Editing an antibody against a Nocardioidaceae carrier domain

The target is a carrier domain-containing protein from Nocardioidaceae, possibly just one domain of it: MTIDTTEATLDRVGEAITDVIGPDHSAGTLTADTLLFGSLPELDSLALVELITVLEDRFGFEMDEDDINAEVFESVGSLAEYVGAQLG

The starting antibody Fv, numbered sequentially along each chain: VH: EVQLVESGGGLVQPGGSLRLSCAASGFTLRLYIMHWVRQAPGKGLEWVASILPALGLLSYADSVKGRFTISADTSKNTAYLQMNSLRAEDTAVYYCARTEYERGGGKKFLYWGQGTLVTVSS VL: DIQMTQSPSSLSASVGDRVTITCRASQSIGNYLAWYQQKPGKAPKLLIYSATTLQSGVPSRFSGSRSGTDFTLTISSLQPEDFATYYCQQDYSLPLTFGQGTKVEIK

In silico complex, binder last:
């Protein structure tokens, strides 16, 4: 079943981020515009690699090496868009 | 097979500089978190700096911020530690290590280099 | 920063003894705890990761356990090749931090 890249995927990606960095993170409510490396200091390189693993497990895909880049990991929204595209 | 080989250590005076290299083989360095960890003679292990080259994510221990710079040249599959304004307390064996994630398991530091000695002495 | 308090700092034991080394984290780190063995002049060698998972190729006499923020490395029957210094390490967040080390000496 193909999953839309809309709010459902955004919510699930946000949940994955929160699970990795904890519910008391400094960014407050995550939105599509939340920058991963500007608004989430708790998302260090260790947490980011953990996030990739969590996303792969929850959404059932393997992230291509070339897709590990600043465009995909710019914001919660860009990451959710990428994840949604992997499901289609 | 995965290997990490450090080089560039030596004897240097306080205030001097050295550049350490960590040559990686058997994997694409760009995609892994690379760390520098040091051990002063007779002392324990101390994390120094980390880089995830694919995303340009850098982190430093407070004791080295402003003096050390971690970097990577992905075309040479090599990570670097530029050490400036060296102090006696920077004397240590410097190891590079790789964090990897096991699917379903967790983080681990399986692969370490053999280390390169930096001695900061008058 | 997460401090790792490791004890004891050293111990002496006989071949065949059960050895226990403990490590306490200053805050919750889940299972993000590793144990290393280090012999003089060598890099650390991974024994246990994720608090309890034995690294491939490591003898089964090594085991790890967790109770809250307290972590334990156990060597069930000490062997002559086990004399070394042991370190715990949290890999939950940067900065990475290590315990102070435990030197195990064989009587």
């Amino acid at each position: 079943m193909t999953i839309d890249t809309t709010e459902a995927t955004l919510d699930r990606v946000g949940e994955a981020i929160t699970d990795v960095i904890g519910p008391d993170h400094s960014a407050g409510t995550l939105t599509a515009d939340t920058l991963l490396f500007g608004s989430l200091p708790e998302l260090d390189s260790l947490a980011l690699v953990e996030l990739i693993t969590v996303l792969e497990d929850r959404f059932g895909f393997e992230m291509d090496e070339d897709d590990i880049n600043a465009e995909v990991f710019e914001s919660v929204g860009s990451l959710a868009e990428y994840v949604g595209a992997q499901l289609g | 097979e995965v290997q990490l080989v450090e080089s560039g250590g030596g004897l240097v005076q306080p205030g001097g500089s050295l550049r350490l290299s960590c040559a990686a083989s058997g994997f694409t360095l760009r995609l892994y978190i690379m760390h520098w960890v040091r051990q002063a003679p007779g002392k324990g292990l101390e994390w120094v700096a980390s880089i995830l080259p694919a995303l340009g994510l850098l982190s430093y221990a407070d004791s080295v911020k402003g003096r050390f710079t971690i970097s990577a040249d992905t075309s040479k599959n090599t990570a670097y530690l530029q050490m400036n304004s060296l102090r006696a307390e920077d004397t240590a064996v410097y190891y590079c290590a790789r964090t990897e994630y096991e699917r379903g398991g967790g983080k681990k530091f399986l692969y370490w280099g053999q280390g390169t000695l930096v001695t900061v002495s008058s | 920063d997460i401090q790792m308090t490791q004890s004891p700092s050293s111990l002496s034991a006989s071949v065949g003894d059960r050895v226990t080394i403990t490590c306490r984290a200053s805050q919750s780190i889940g299972n993000y705890l590793a144990w290393y063995q280090q012999k003089p002049g060598k890099a650390p060698k991974l024994l246990i990761y994720s608090a309890t998972t034995l690294q491939s190729g490591v003898p089964s006499r090594f085991s790890g356990s967790r109770s809250g923020t307290d972590f334990t490395l156990t060597i069930s029957s000490l062997q002559p090749e086990d004399f070394a210094t042991y370190y715990c390490q949290q890999d939950y967040s940067l900065p990475l931090t290590f315990g102070q080390g435990t030197k195990v000496e064989i009587k």

All structures and binding outcomes here are computed, and none has been measured.

What does heavy-chain L31Q do in CDR-H1? Result: computed binding is about the same. Leu31 packs against the target's Glu65, and glutamine keeps that contact while adding a hydrogen bond. Heavy-chain Ala54 also meets the target's Ile68, but these additions bring no clear benefit. The starting design remains the baseline, the best design so far, on which each step builds.

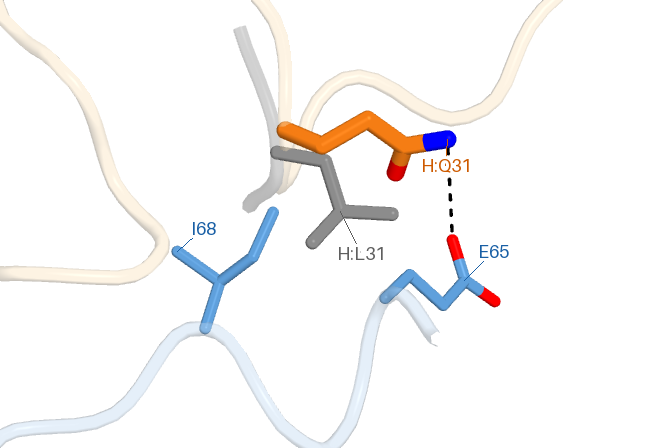
Heavy-chain L31Q near the target's Glu65 and Ile68, with the old side chain in gray, the new one in orange and target residues in blue. Here and below, any dashes link polar atoms that lie close in one sampled model; the description keeps to bonds found in a majority of the models.

What happens with light-chain D91N in CDR-L3? Result: the predicted effect is positive, and the edit joins the baseline. Both aspartate and asparagine only graze the target's Leu46, so the contacts do not explain the gain. Removing a negative charge may help against such an acidic target.

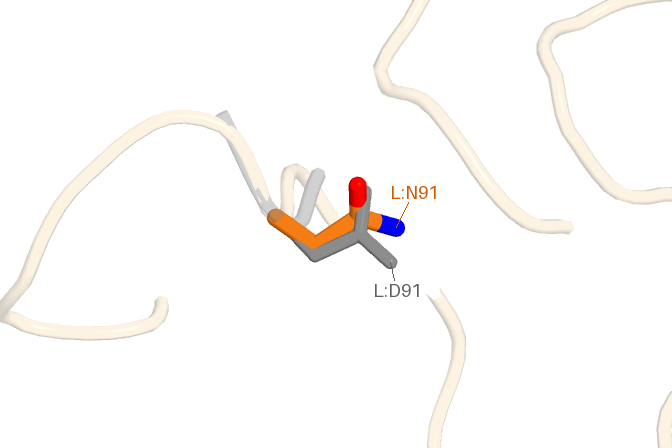
Light-chain D91N, with no target residue close enough to be drawn.

How does heavy-chain I33A in CDR-H1 fare? Result: computed binding goes down, so Ile33 stays. Isoleucine lies against Ser45, Leu46 and Val49 on a target helix, while alanine reaches only Leu46. The pose shifts and neighboring contacts rearrange, with heavy-chain Leu31 leaving the target's Glu65. Alanine probably leaves too much of this largely hydrophobic patch uncovered.

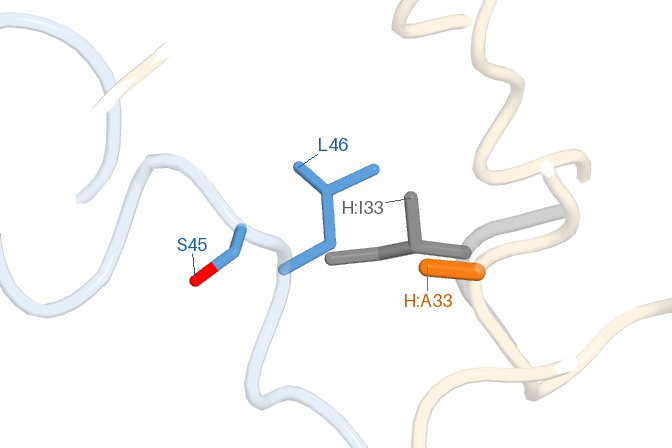
Heavy-chain I33A with the target's Ser45 and Leu46, the old binder laid onto the new pose.

What about heavy-chain T99R in CDR-H3? Result: the edit is predicted to impair binding severely and is dropped. Thr99 rests against the target's Leu46, whereas the arginine variant cannot be placed reliably on the target. A long, charged side chain is plausibly hard to accommodate beside that leucine.

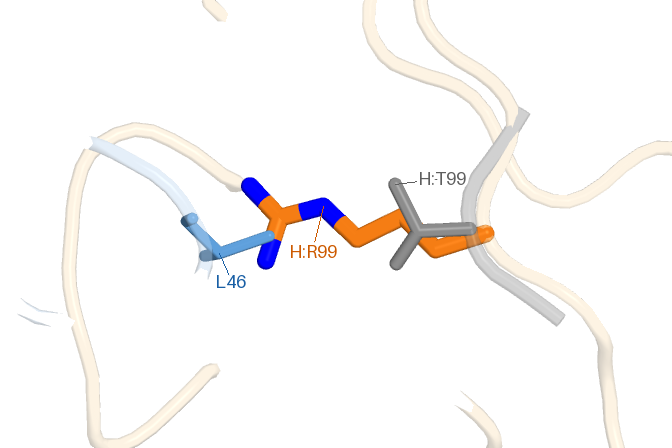
Heavy-chain T99R near the target's Leu46, the variant laid onto the earlier design's pose.

Where does light-chain Y92P in CDR-L3 lead? Result: the variant is a poorer predicted binder, and Tyr92 is kept. Tyrosine brushes the target's Val20, Ile21 and Leu46; proline retains only a faint contact with Leu46. Heavy-chain Lys107 gains packing on that leucine. The cost may come from losing the aromatic ring or from proline constraining the loop.

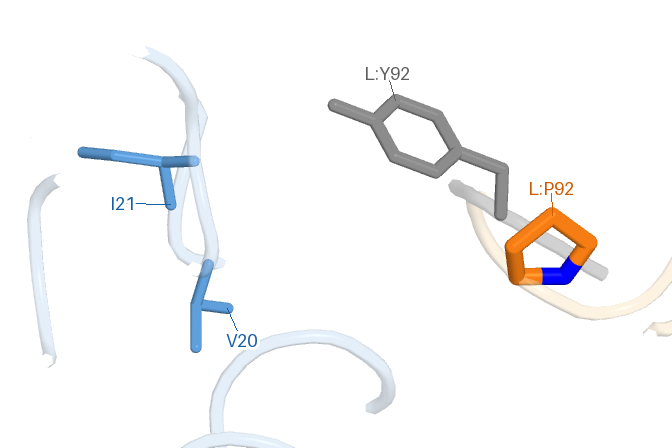
Light-chain Y92P near the target's Val20 and Ile21.

Back in CDR-H1, what does heavy-chain I33F do? Result: computed binding falls sharply, and the baseline is unchanged. The antibody adopts a different pose, with Phe33 against the target's Phe37 instead of Ser45, Leu46 and Val49. The ring is likely too bulky for the space isoleucine occupies.

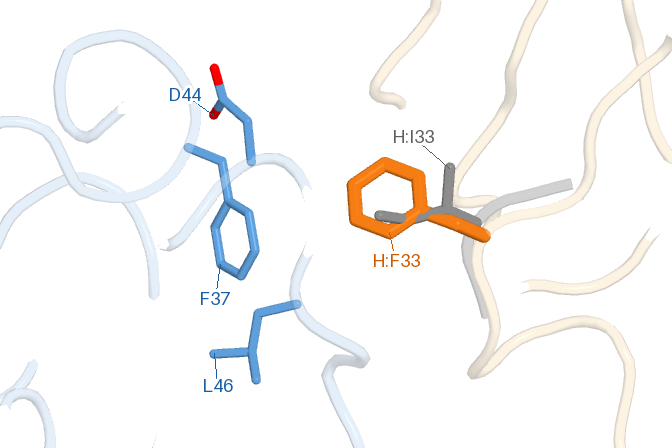
Heavy-chain I33F with the target's Phe37, Asp44 and Leu46, the old binder laid onto the new pose.

How does heavy-chain L55H in CDR-H2 compare with the baseline? Result: it underperforms badly in silico and is set aside. Leu55 nestles among the target's Phe37, Leu48, Ile68, Asn69 and Phe73, a mostly hydrophobic pocket. With histidine, no dependable pose emerges. Its flat, polar ring probably suits these surroundings much less well than leucine does.

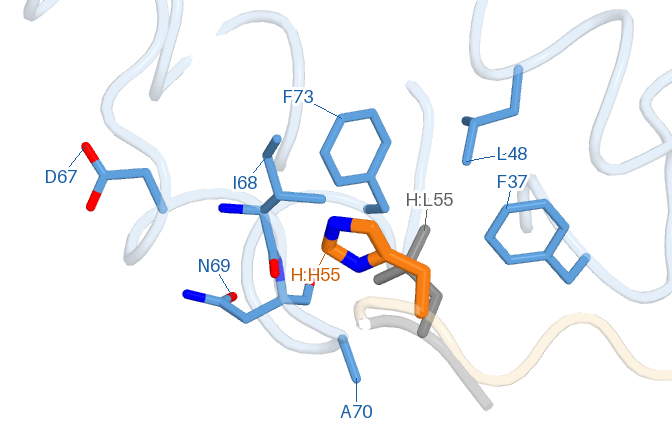
Heavy-chain L55H among target residues including Phe37, Leu48, Ile68 and Phe73, the variant laid onto the earlier design's pose.

What is the effect of heavy-chain T99N? Result: predicted binding is essentially unchanged, so Thr99 remains. Asparagine makes lighter contact with the target's Leu46 than threonine does, while heavy-chain Arg103 gains a salt bridge to the target's Glu62. Set beside the arginine variant, this suggests that position 99 tolerates small, neutral side chains.

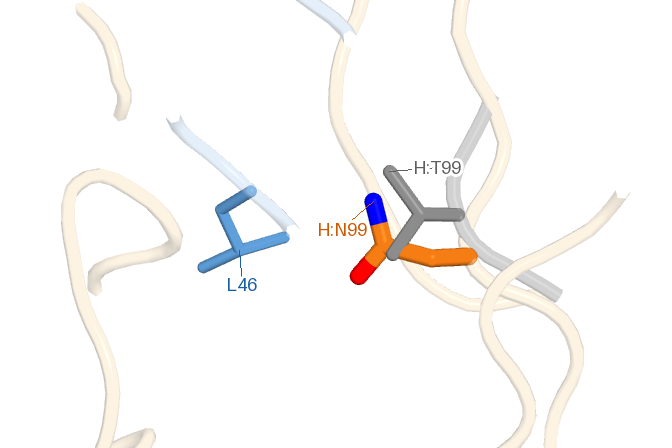
Heavy-chain T99N beside the target's Leu46.

What does light-chain S93Y bring to CDR-L3? Result: the predicted effect is negative, and the edit is left out. Ser93 skims the target's Asp44 and Leu46. Tyrosine extends to Val20 and Ile21 as well, but packs firmly against none of them. The contacts offer no clear cause, though the ring may be awkward to fit here.

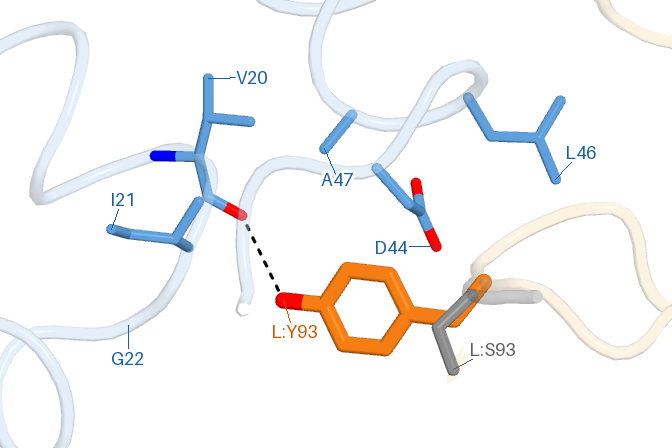
Light-chain S93Y near target residues including Val20, Ile21, Asp44 and Leu46.

How does heavy-chain L31T play out? Result: computed binding goes up, and Thr31 enters the baseline alongside light-chain Asn91. Where leucine packs on the target's Glu65, threonine also hydrogen-bonds to it and packs against Ile68. Heavy-chain Arg103 gains packing and a salt bridge with the target's Glu62. Glutamine also bonds to Glu65 without a benefit, so threonine's compact shape and direct contact with Ile68 may be what matters.

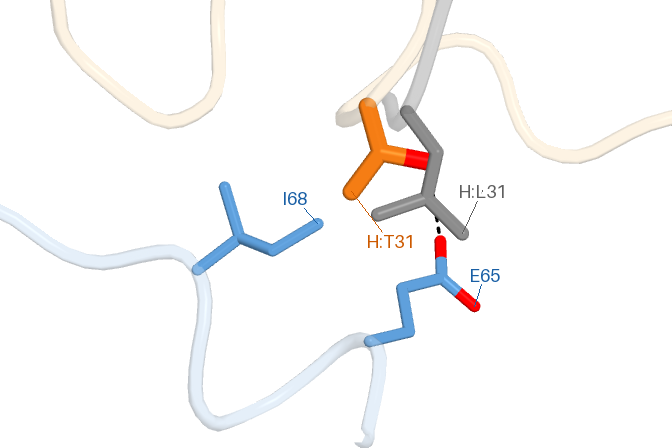
Heavy-chain L31T beside the target's Glu65 and Ile68.

And heavy-chain I33V? Result: the variant outperforms the baseline in silico and replaces it. Valine keeps isoleucine's contacts with the target's Ser45, Leu46 and Val49. Around it, heavy-chain Leu52 reaches Val49, Ala54 meets Ile68, and Tyr101 hydrogen-bonds to the backbone of Leu46. Heavy-chain Arg103 lets go of Glu62, and Lys108 loses its bond to the Leu46 backbone. Given the alanine and phenylalanine outcomes, valine seems large enough to cover the patch yet small enough to let its neighbors settle closer.

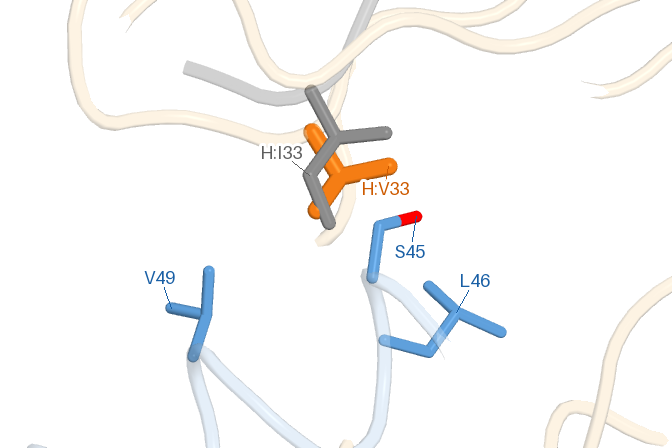
Heavy-chain I33V against the target's Ser45, Leu46 and Val49.

What follows from heavy-chain Y101L in CDR-H3? Result: it is predicted to impair binding and is not kept. Tyr101 lies across the target's Leu46, Val49 and Glu50 and bonds to the Leu46 backbone; leucine holds only Val49. The backbones of heavy-chain Gly105 and Gly106 also lose their hydrogen bonds to the target's Thr53 and Glu50, respectively. Tyrosine may help hold the whole loop against the helix.

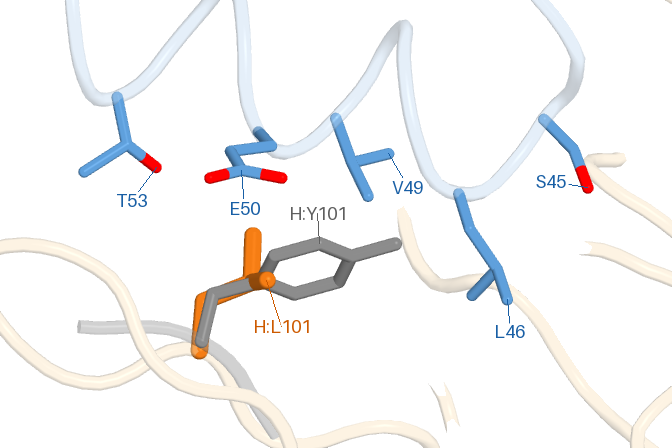
Heavy-chain Y101L with the target's Ser45, Leu46, Val49, Glu50 and Thr53.

What about heavy-chain G104S, further along that loop? Result: computed binding declines, so Gly104 stays. Glycine forms a backbone-to-backbone hydrogen bond with the target's Thr53, while serine makes no consistent target contact. Heavy-chain Gly106 loses its bond to the target's Glu50 too. The loop may need a backbone shape that glycine adopts more easily.

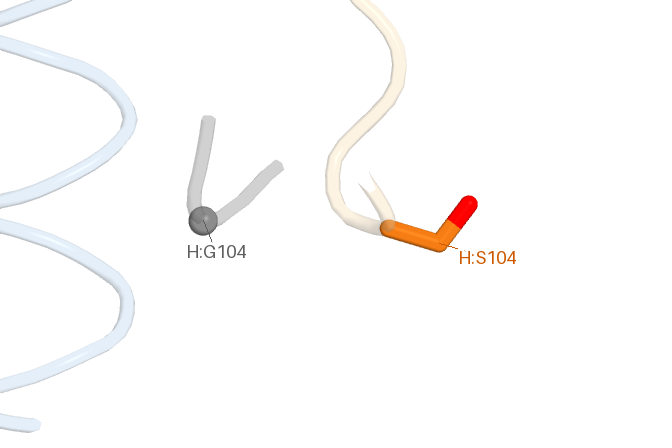
Heavy-chain G104S, the old binder laid onto the new pose, with no target residue close enough to be drawn.

How does heavy-chain Y101F fare? Result: it is a poorer predicted binder, and Tyr101 is retained. Phenylalanine preserves the packing on the target's Leu46, Val49 and Glu50, but lacks the hydroxyl that bonds to the Leu46 backbone. As with leucine, heavy-chain Gly105 and Gly106 lose their hydrogen bonds to the target. Together, these variants suggest that the hydroxyl anchors the loop in a way hydrophobic packing alone cannot.

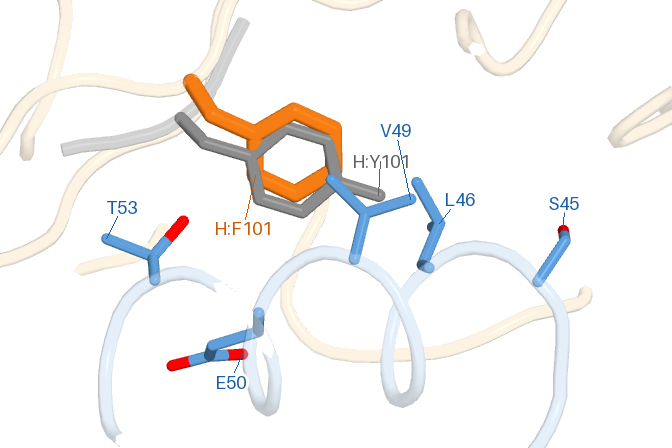
Heavy-chain Y101F with the target's Ser45, Leu46, Val49, Glu50 and Thr53.

What does light-chain S93V do? Result: the predicted effect is about neutral, and Ser93 stays. Like serine, valine only brushes the target's Asp44 and Leu46, adding a faint contact with Glu42. This position appears to accept a small side chain more readily than tyrosine.

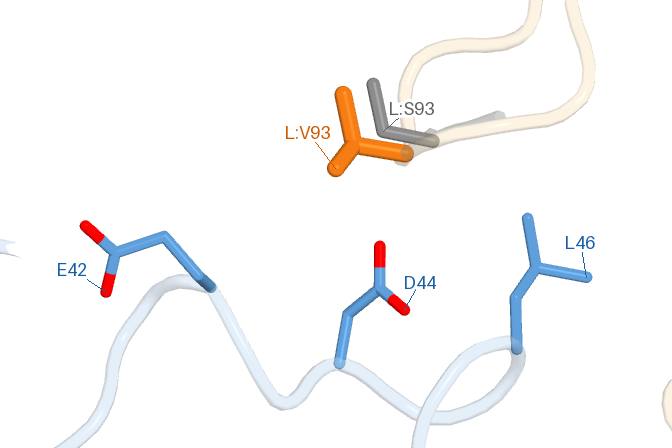
Light-chain S93V near the target's Glu42, Asp44 and Leu46.

The best design overall carries light-chain D91N with heavy-chain L31T and I33V. It is a far better predicted binder than the start, with a confidently modelled interface.

Its sequence is: VH: EVQLVESGGGLVQPGGSLRLSCAASGFTLRTYVMHWVRQAPGKGLEWVASILPALGLLSYADSVKGRFTISADTSKNTAYLQMNSLRAEDTAVYYCARTEYERGGGKKFLYWGQGTLVTVSS VL: DIQMTQSPSSLSASVGDRVTITCRASQSIGNYLAWYQQKPGKAPKLLIYSATTLQSGVPSRFSGSRSGTDFTLTISSLQPEDFATYYCQQNYSLPLTFGQGTKVEIK

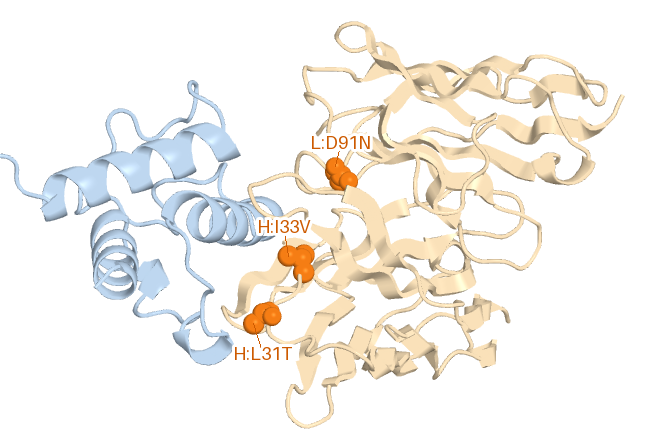
The final complex, with the target in pale blue, the binder in pale orange and the side chains that differ from the start as orange spheres.

The predictions favor close, well-sized packing on the target's helix around Leu46 and Val49. On the heavy chain, that means valine at 33, a small neutral residue at 99, and tyrosine with its hydroxyl at 101. They also favor leucine at 55 for the pocket lined by the target's Leu48, Ile68 and Phe73, threonine at 31 beside Glu65 and Ile68, and glycine at 104 against Thr53. On the light chain, they favor asparagine over aspartate at 91, tyrosine at 92 and a small residue at 93.

Polar contacts from unedited positions complete the modelled interface, though their individual worth is untested. Heavy-chain Arg30 bonds to the backbone of the target's Glu65 and Ile68, while Arg103 and Lys107 form salt bridges with Asp57 and Glu50, respectively. Light-chain Tyr32 also bonds to Glu50, and the backbone of Leu94 to Asp44.

The predictions most strongly disfavor phenylalanine at heavy-chain 33, histidine at 55 and arginine at 99. They also argue against shrinking heavy-chain 33 to alanine, loosening the CDR-H3 backbone hydrogen bonds, and placing proline at light-chain 92 or tyrosine at 93.